Client: My target is a bacterial antibiotic biosynthesis monooxygenase: MTFWSMLTTKVDADAAASTIDVFVKRRCIEESAETIPGFRHGQLLQSTEDPGVLCVLCSWDDKASYQQWLDSPLRAAQFPDLQGINASDLVTGMFETVHDVAKP

My starting binder is a nanobody: QVQLQESGGGLVQAGGSLRLSCAASGTIDRVRTMGWYRQAPGKEREFVAAISLVGEAKYADSVKGRFTISRDNAKNTVYLQMNSLKPEDTAVYYCAVDLEPSRGEAFFFYWGQGTQVTVSS

A model of the two together, with the target as the first chain:
Amino acid sequence: MTFWSMLTTKVDADAAASTIDVFVKRRCIEESAETIPGFRHGQLLQSTEDPGVLCVLCSWDDKASYQQWLDSPLRAAQFPDLQGINASDLVTGMFETVHDVAKP
Amino acid sequence: QVQLQESGGGLVQAGGSLRLSCAASGTIDRVRTMGWYRQAPGKEREFVAAISLVGEAKYADSVKGRFTISRDNAKNTVYLQMNSLKPEDTAVYYCAVDLEPSRGEAFFFYWGQGTQVTVSS
């Protein structure tokens, strides 16, 4: 079963573009993909209704794979480069796929 | 709320040693990664070292071989042993902790107030 992580944060709408740029340039998702064998896919999403709402959505082989990323000192090494992002509004979610439909 | 208490900073001559410690207290479910960061005057804050709950450590290249991170999980305390100190190590050193919420709620990442380390030539 695919395991999913969802991290949602809110920044000022006028800071959204710079926040995205910092996140992408730091290669935050790429680093997890490169270091965690059970990483599958990751996206940085921006709300079309509120440009300040950003979401990191990733999929993993299982919960243990995501836990391996959470426990990684490499993740901790990202934080100084992300200082401009308001982490106090960060909301996380963890999900398992319980029904899967793919367009043929 | 989480409180971080840093100690062990000070003035030391080049080649000397210091040991930093940082204890986390307050409303704590589980402390995952603990780490040290530093900021020299006129520079951005940079990563120094981090240690996972199971003791896996990562170091910045500039400190490998000279600094050792360790933790005492019973006390929620992280240590940084700094040997062979150089003037370039002069900075405010910040402790940071990553907490796992008990029910998978929002991630909580907390910074300490910092402790000054000054290395004279």
């Amino acid at each position: 079963m695919t395991f999913w992580s969802m991290l949602t944060t809110k920044v000022d709408a006028d800071a959204a573009a710079s926040t995205i740029d910092v996140f992408v340039k730091r290669r935050c998702i790429e680093e997890s993909a490169e270091t965690i064998p059970g990483f599958r896919h990751g996206q940085l999403l921006q709300s079309t209704e509120d440009p300040g709402v950003l979401c990191v959505l990733c999929s993993w082989d299982d919960k243990a794979s995501y836990q391996q990323w959470l426990d990684s000192p490499l993740r901790a090494a990202q934080f100084p480069d992300l200082q401009g992002i308001n982490a106090s509004d960060l909301v996380t979610g963890m999900f398992e796929t319980v029904h899967d439909v793919a367009k043929p | 709320q989480v409180q971080l208490q840093e100690s062990g900073g000070g003035l030391v001559q080049a080649g000397g040693s210091l040991r930093l410690s940082c204890a986390a207290s307050g409303t704590i479910d589980r402390v995952r990664t603990m780490g040290w960061y530093r900021q020299a005057p006129g520079k951005e804050r940079e990563f120094v070292a981090a240690i996972s709950l199971v003791g896996e450590a990562k170091y910045a290249d500039s400190v490998k071989g000279r600094f050792t991170i360790s933790r005492d999980n019973a006390k929620n305390t992280v240590y940084l042993q700094m040997n062979s100190l150089k003037p370039e190590d002069t900075a405010v050193y910040y402790c940071a902790v990553d907490l796992e919420p008990s029910r998978g709620e929002a991630f909580f990442f907390y910074w300490g107030q910092g402790t000054q380390v000054t290395v004279s030539s």

How does it sit?

Consultant: Every structure and binding effect here is a computational judgment from a predicted interface, not a measurement. The binder lies mainly against a helical stretch of the target. Its CDR2 residues Ala50, Glu56 and Lys58 surround target Pro73, while framework Tyr37 and Phe47 meet target Ala76, Ala77 and Pro80. In CDR1, Arg32 rests on target Leu70, near the like charge of target Arg75. In CDR3, Asp98 forms a salt bridge with that arginine, Glu105 makes a backbone hydrogen bond to target Thr92, Phe107 covers target Leu7, Leu70 and Thr92, and Phe109 meets target Phe79. This is our first reference.

Client: Is E56D/D98A/A106P a gain, a loss or neutral for binding?

Consultant: A predicted loss, with no reliable placement on the target. Ala98 cannot form the salt bridge to target Arg75, Asp56 shortens a side chain that reached target Pro73, and Pro106 stiffens CDR3. Any of these could contribute.

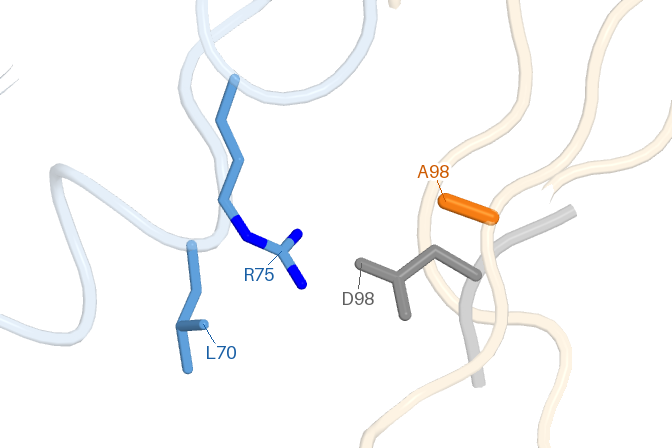
D98A near target Leu70 and Arg75, with the old side chain gray, the new one orange and target residues blue. Here and below, any dashes link polar atoms that lie close in one sampled model; only those that persist from model to model count as bonds in the text.

Client: Is S52P/E56D/A106P a stronger or weaker binder than the reference?

Consultant: Weaker, by prediction, and its pose is uncertain even with Asp98 retained. Binder Ser52 grazed target Asp71 and Pro73, and binder Ala106 skimmed target residues 90 to 92. Proline restricts the backbone and removes its hydrogen bond donor, which may suit neither loop.

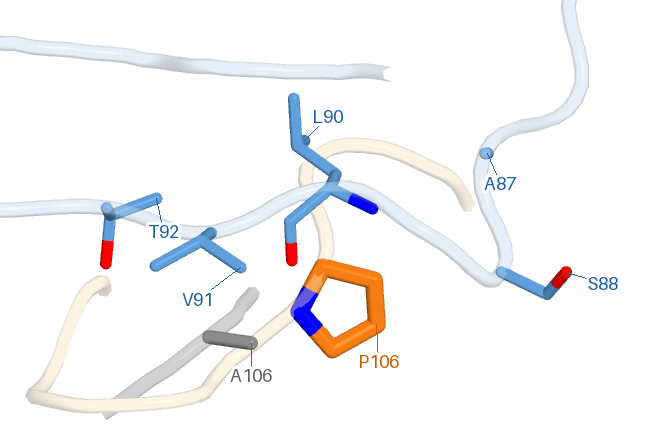
A106P, overlaid on the earlier pose, near target Leu90, Val91 and Thr92.

Client: Would G104S tighten or loosen the grip?

Consultant: Loosen it, the prediction says, leaving no clear pose. Gly104 in CDR3 only brushed target Thr92, so contacts explain little. The loop may need a backbone shape that glycine adopts more easily.

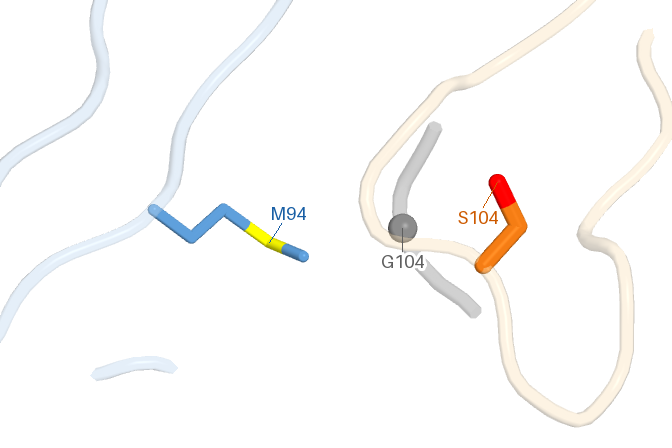
G104S beside target Met94.

Client: What would you expect from A50R?

Consultant: Expect weaker binding, likely. The small Ala50 of CDR2 sat against target Pro73, and the variant has no settled position. I infer that a long, charged arginine fits poorly in that close nonpolar contact.

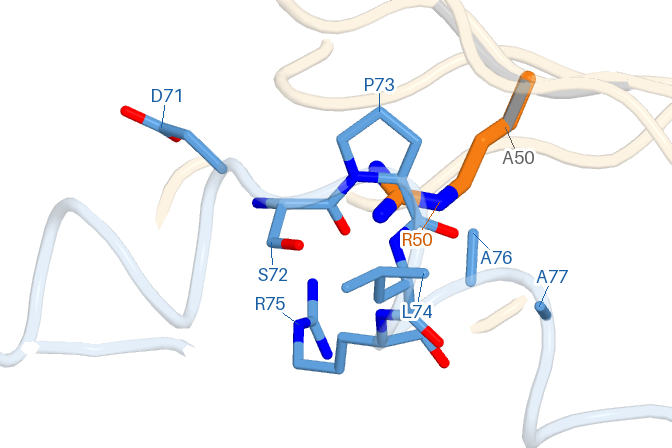
A50R, overlaid on the earlier pose, near target Pro73, Leu74 and Ala77.

Client: So if I introduce F109W, does binding go down?

Consultant: No, predicted binding holds steady. Binder Trp109 keeps the contact with target Phe79 and adds target Ala76, while binder Phe107 gains target Arg75. The larger ring seems to fit without benefit, so the reference stays.

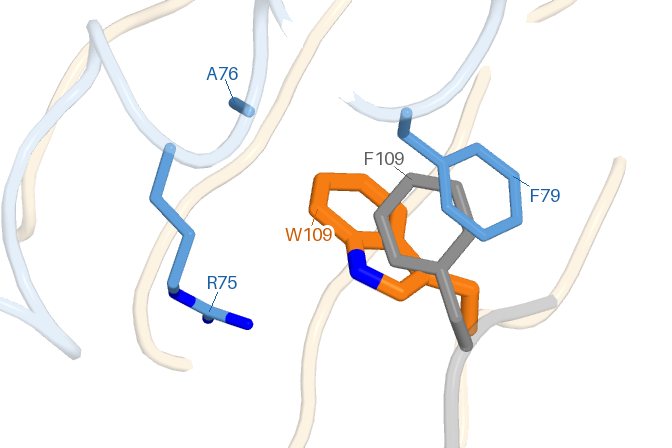
F109W with target Arg75, Ala76 and Phe79.

Client: Might R32K/D98L/F107Q bind more poorly?

Consultant: Yes, poorer binding is expected, with no dependable pose. Binder Lys32 keeps a positive charge, while Leu98 removes the acid that paired with target Arg75. Gln107 puts a polar amide where a ring covered target Leu7 and Leu70. Both losses look costly, but they can't be separated.

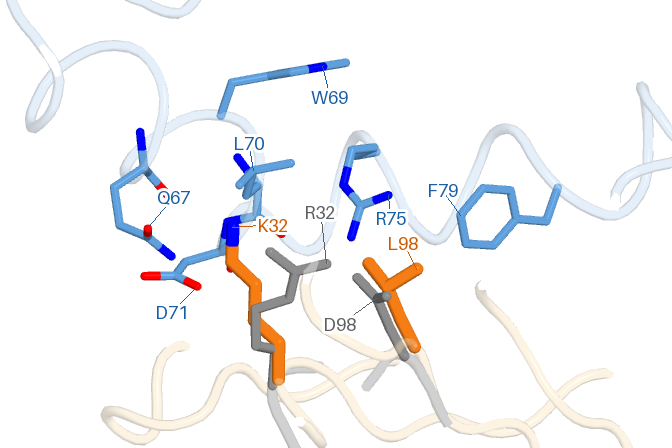
D98L and R32K, overlaid on the earlier pose, near target Leu70, Asp71 and Arg75.

Client: How would you label R32I/K58V/E105S: gain, loss or neutral?

Consultant: A computed loss, and its placement is unresolved. All three binder side chains shrink: Arg32 had reached target Leu70, and Lys58 target Pro73 and Leu74, so packing may suffer. Glu105 bonded to target Thr92 through its backbone, which serine could in principle also do.

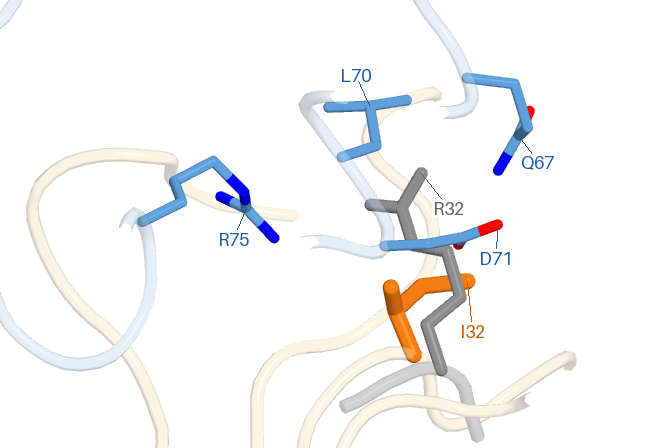
R32I near target Leu70, Asp71 and Arg75.

Client: Is S52Y stronger or weaker than the reference?

Consultant: Weaker in the prediction, with no trustworthy pose. Binder Ser52 lay just within reach of target Asp71 and Pro73. Light contact need not mean spare room, and tyrosine is probably too bulky here.

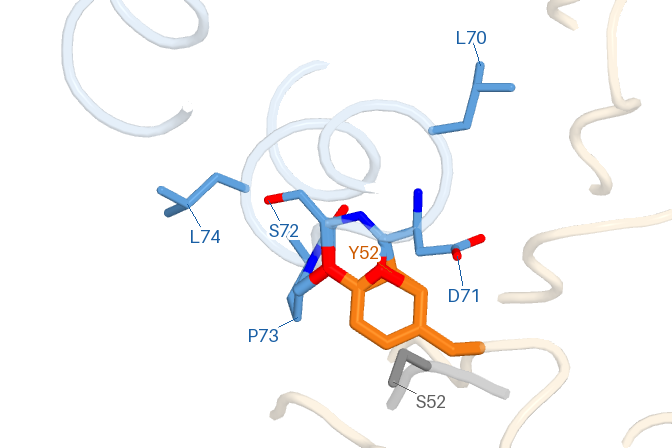
S52Y near target Asp71, Ser72 and Pro73.

Client: Would T33I/E105Q/F108K tighten or loosen the hold?

Consultant: Tighten it greatly, as modelled, making this the new reference. In CDR1, Thr33 only skimmed the target, whereas Ile33 nestles against target Asp71, Ser72 and Ala76. Binder Arg30 also gains a salt bridge to Asp71. In CDR3, Gln105 loses the backbone bond to target Thr92, and position 108 has no lasting contact before or after. Fuller packing by isoleucine is a plausible cause, though no edit is isolated.

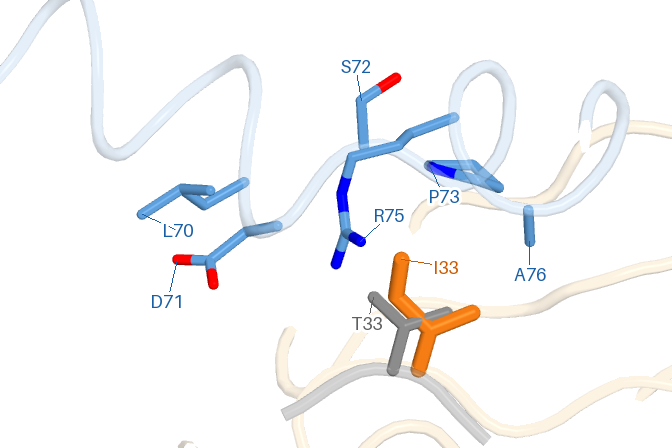
T33I with target Asp71, Ser72 and Ala76.

Client: What should I expect from R30E/I33T/A106L on that reference?

Consultant: Expect much weaker binding, with no clear docking position. Binder Glu30 reverses the charge that paired with target Asp71, inviting repulsion, and Thr33 gives up the isoleucine's bulk. Leu106 enlarges a binder residue already against target Leu90. The CDR1 edits may undo the recent gain, but crowding could contribute.

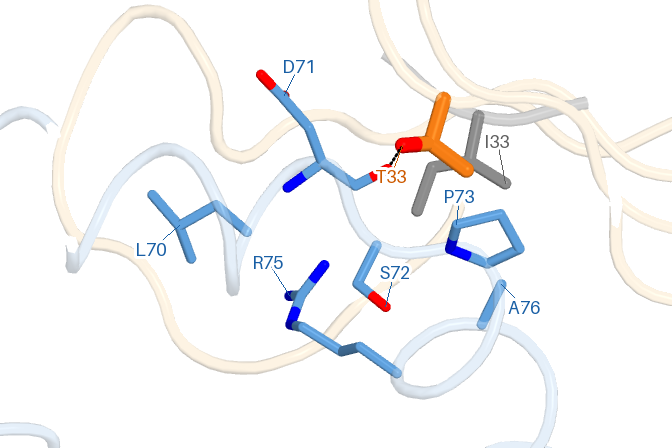
I33T near target Asp71, Ser72 and Ala76.

Client: If I introduce R32E/I33N/F109L, does binding go down?

Consultant: Yes, predicted binding drops sharply, and the pose is undetermined. Binder Glu32 might relieve repulsion from target Arg75, but it brings an acid near target Asp71. Asn33 makes a packing residue polar, and Leu109 removes the ring that met target Phe79. Their shares are unknown.

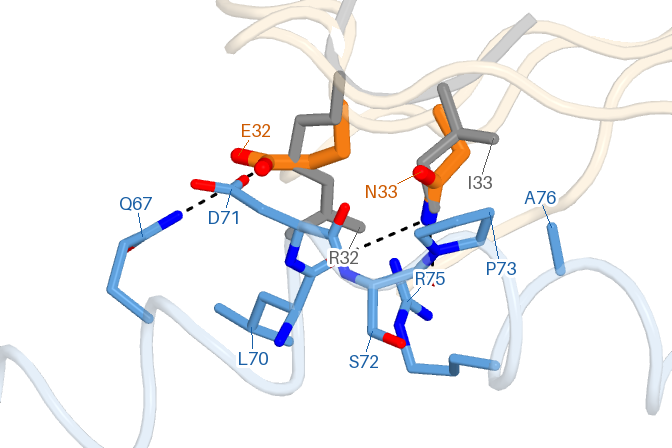
I33N and R32E near target Leu70, Asp71, Arg75 and Ala76.

Client: Might E56M be a poorer binder?

Consultant: Yes, poorer binding is expected. Binder Glu56 leaned on target Pro73, and methionine hardly reaches it, so added hydrophobicity buys no packing. Losing the charge may also matter; the contacts don't settle it.

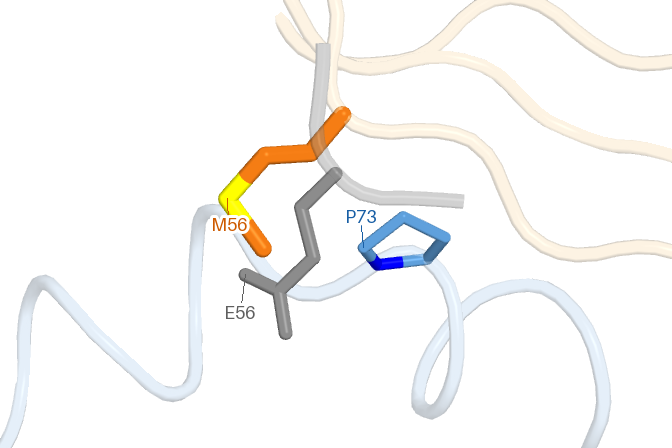
E56M beside target Pro73.

Client: Gain, loss or neutral for S52N/E100P/S102R?

Consultant: Neutral, by prediction, so the reference stays. Binder Asn52 hydrogen bonds to the backbone of target Asp71, which serine only grazed. However, binder Arg30 loses its salt bridge, and Ile33 loses target Ser72 and Ala76. In CDR3, Pro100 gives up a faint touch on target Gln67, and position 102 remains out of steady contact. The changes may cancel.

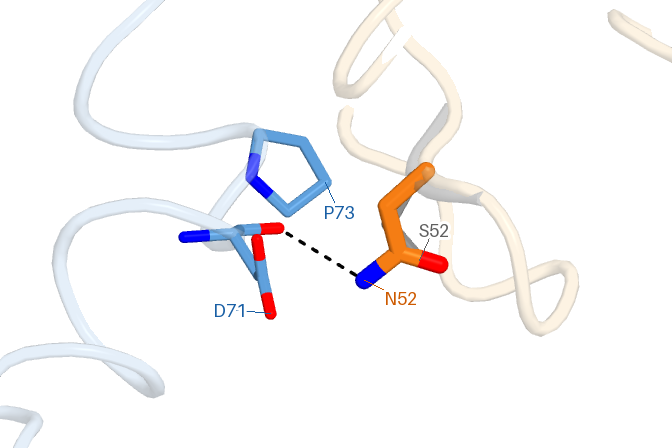
S52N with target Asp71 and Pro73.

Client: Does P101G make a stronger or weaker binder?

Consultant: Stronger, as computed, and it becomes the reference. Neither residue at this CDR3 position steadily touches the target. Elsewhere, binder Arg32 gains a salt bridge to target Asp71, framework Glu44 meets target Gln83, and binder Gln105 hydrogen bonds to the backbone of target Thr92. Glycine's flexibility may let the binder settle more closely.

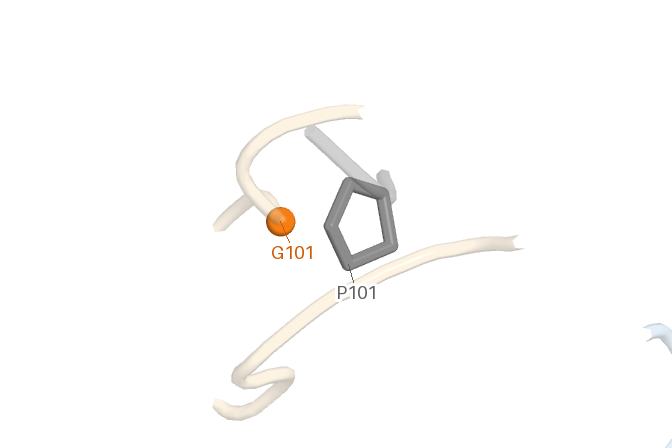
P101G, with no target residue close enough to draw.

Client: Would E56K/D98H/A106M tighten or loosen the grip?

Consultant: Loosen it greatly, in the prediction, leaving no credible pose. Binder His98 lacks the negative charge that suited target Arg75, and Lys56 reverses a charge beside target Pro73. Binder Ala106 by now fits against target Tyr66 and Met94, with a backbone bond to target Thr92, so methionine may crowd it.

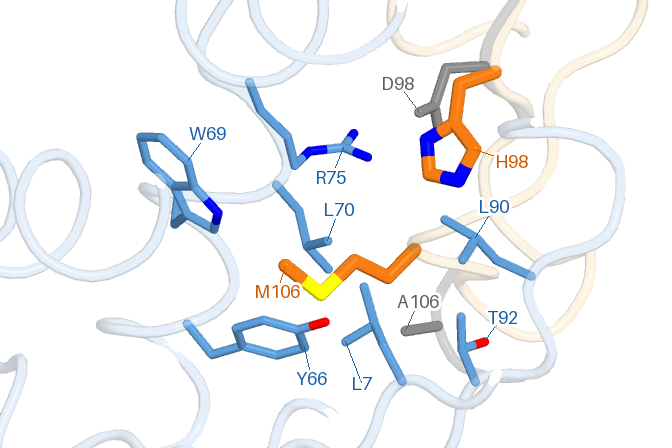
A106M and D98H, overlaid on the earlier pose, near target Tyr66, Arg75 and Thr92.

Client: What would you expect with S52N/K58L/S102E?

Consultant: Expect stronger binding, probably, and all three edits carry forward. Binder Asn52 trades serine's packing on target Pro73 for a hydrogen bond to the backbone of target Asp71. Leu58 covers target Pro73 and Leu74 as lysine did, but without a charge, which may suit that nonpolar patch. Position 102 still makes no steady contact. Binder Phe47 loses target Ala76, and Glu56 loses Pro73. Asn52 also appeared in a neutral variant, so its value may depend on context.

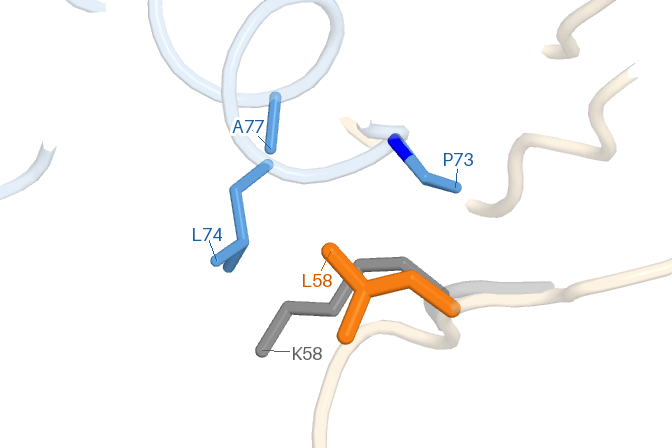
K58L with target Pro73, Leu74 and Ala77.

Client: So with F109I, does binding go down?

Consultant: No, modelled binding holds steady, and the reference keeps Phe109. Isoleucine retains target Phe79 but not Ala87. Binder Tyr37, Asp98 and Trp111 gain contact with Phe79, while binder Phe107 loses target Arg75 and Phe79, and Glu44 loses target Gln83. Neighbors seem to compensate for the smaller hydrophobic residue.

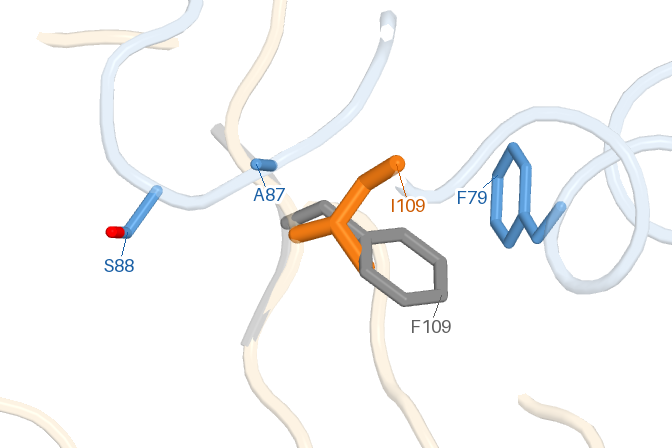
F109I with target Phe79, Ala87 and Ser88.

Client: Might L58I/Q105Y/F109N bind more poorly?

Consultant: Yes, poorer binding is expected, and the pose shifts. Binder Tyr105, replacing a glutamine that had only light contacts, reaches target Phe23, Cys28, Ile29, Val56, Cys58 and Trp69 and hydrogen bonds to target Ser32. Binder Ile58 keeps leucine's partners, and polar Asn109 still meets target Phe79. But binder Arg32 loses its salt bridge, Glu44 loses target Gln83, and Ala106 loses target Tyr66. The new contacts apparently don't repay the disruption.

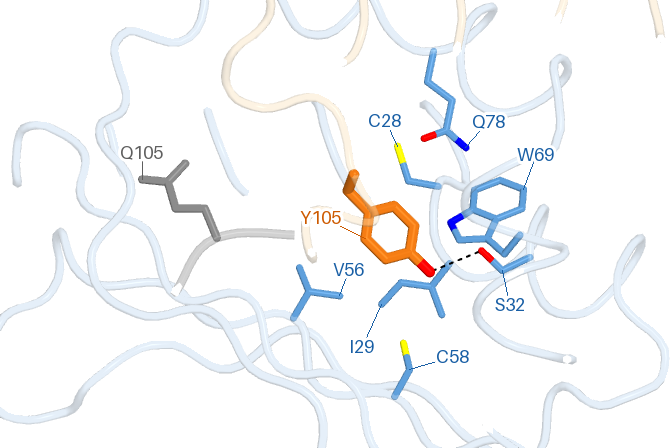
Q105Y, with the old binder overlaid on the new pose, near target Ile29, Ser32 and Trp69.

Client: Is N52D/D98N/F109Y a gain, a loss or neutral?

Consultant: A large predicted loss, without a reliable pose. Binder Asp52 puts an acid where asparagine bonded to target Asp71, risking repulsion. Asn98 keeps roughly the shape but not the charge that paired with target Arg75. Tyr109 adds a hydroxyl by nonpolar target Phe79 and Ala87. Any could be responsible.

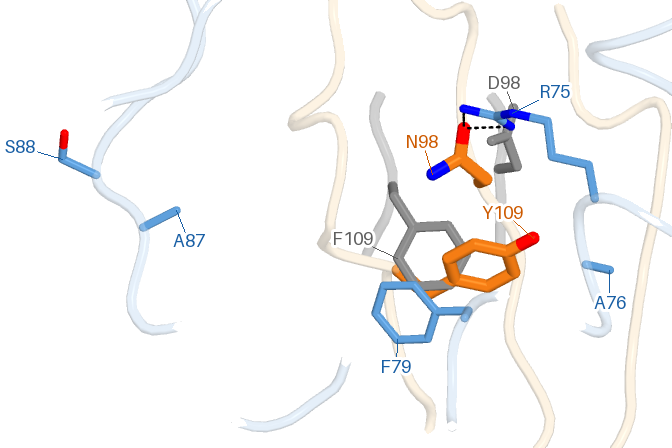
F109Y and D98N near target Arg75, Phe79 and Ala87.

Client: Which design comes out best overall?

Consultant: The one carrying T33I/S52N/K58L/P101G/S102E/E105Q/F108K, predicted to bind far better than the start, with a confidently modelled interface: QVQLQESGGGLVQAGGSLRLSCAASGTIDRVRIMGWYRQAPGKEREFVAAINLVGEALYADSVKGRFTISRDNAKNTVYLQMNSLKPEDTAVYYCAVDLEGERGQAFKFYWGQGTQVTVSS

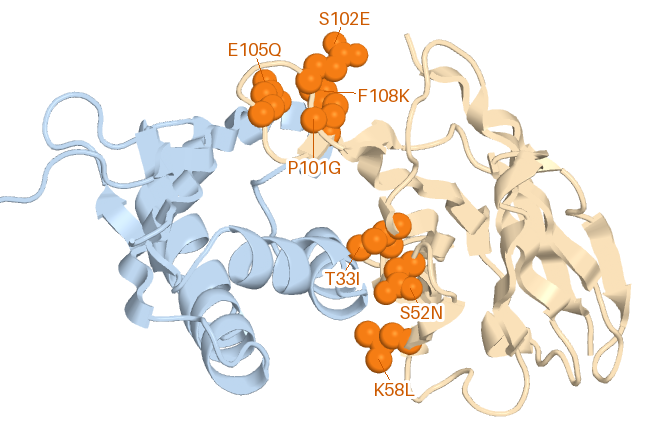
The final complex, with the target pale blue, the binder pale orange and side chains that differ from the start as orange spheres.

Client: What does this target want from a binder?

Consultant: The predictions favor partners for two target charges. Target Arg75 pairs with binder Asp98, and every variant replacing that acid fares worse, though always alongside other edits. Target Asp71 takes a salt bridge from binder Arg32, packing from Ile33 and a backbone hydrogen bond from Asn52.

Around those, they favor fitted nonpolar surfaces: small Ala50 and aliphatic Leu58 at target Pro73, framework Tyr37 and Phe47 along the helix, and Phe107 across target Leu7, Leu70 and Leu90. Binder position 109 accepts phenylalanine, tryptophan or isoleucine against target Phe79. CDR3 does well with flexible Gly101, compact Ala106 beside target Tyr66 and Met94, and Lys108, which ends up bonded to the backbone of target Ser88.

They disfavor bulky residues at binder positions 50 and 52, serine at 104 and methionine at 56. Less certainly, since the edits come in groups, they also disfavor acids facing target Asp71, proline or larger side chains at binder position 106, and polar replacements for binder Ile33, Phe107 and Phe109.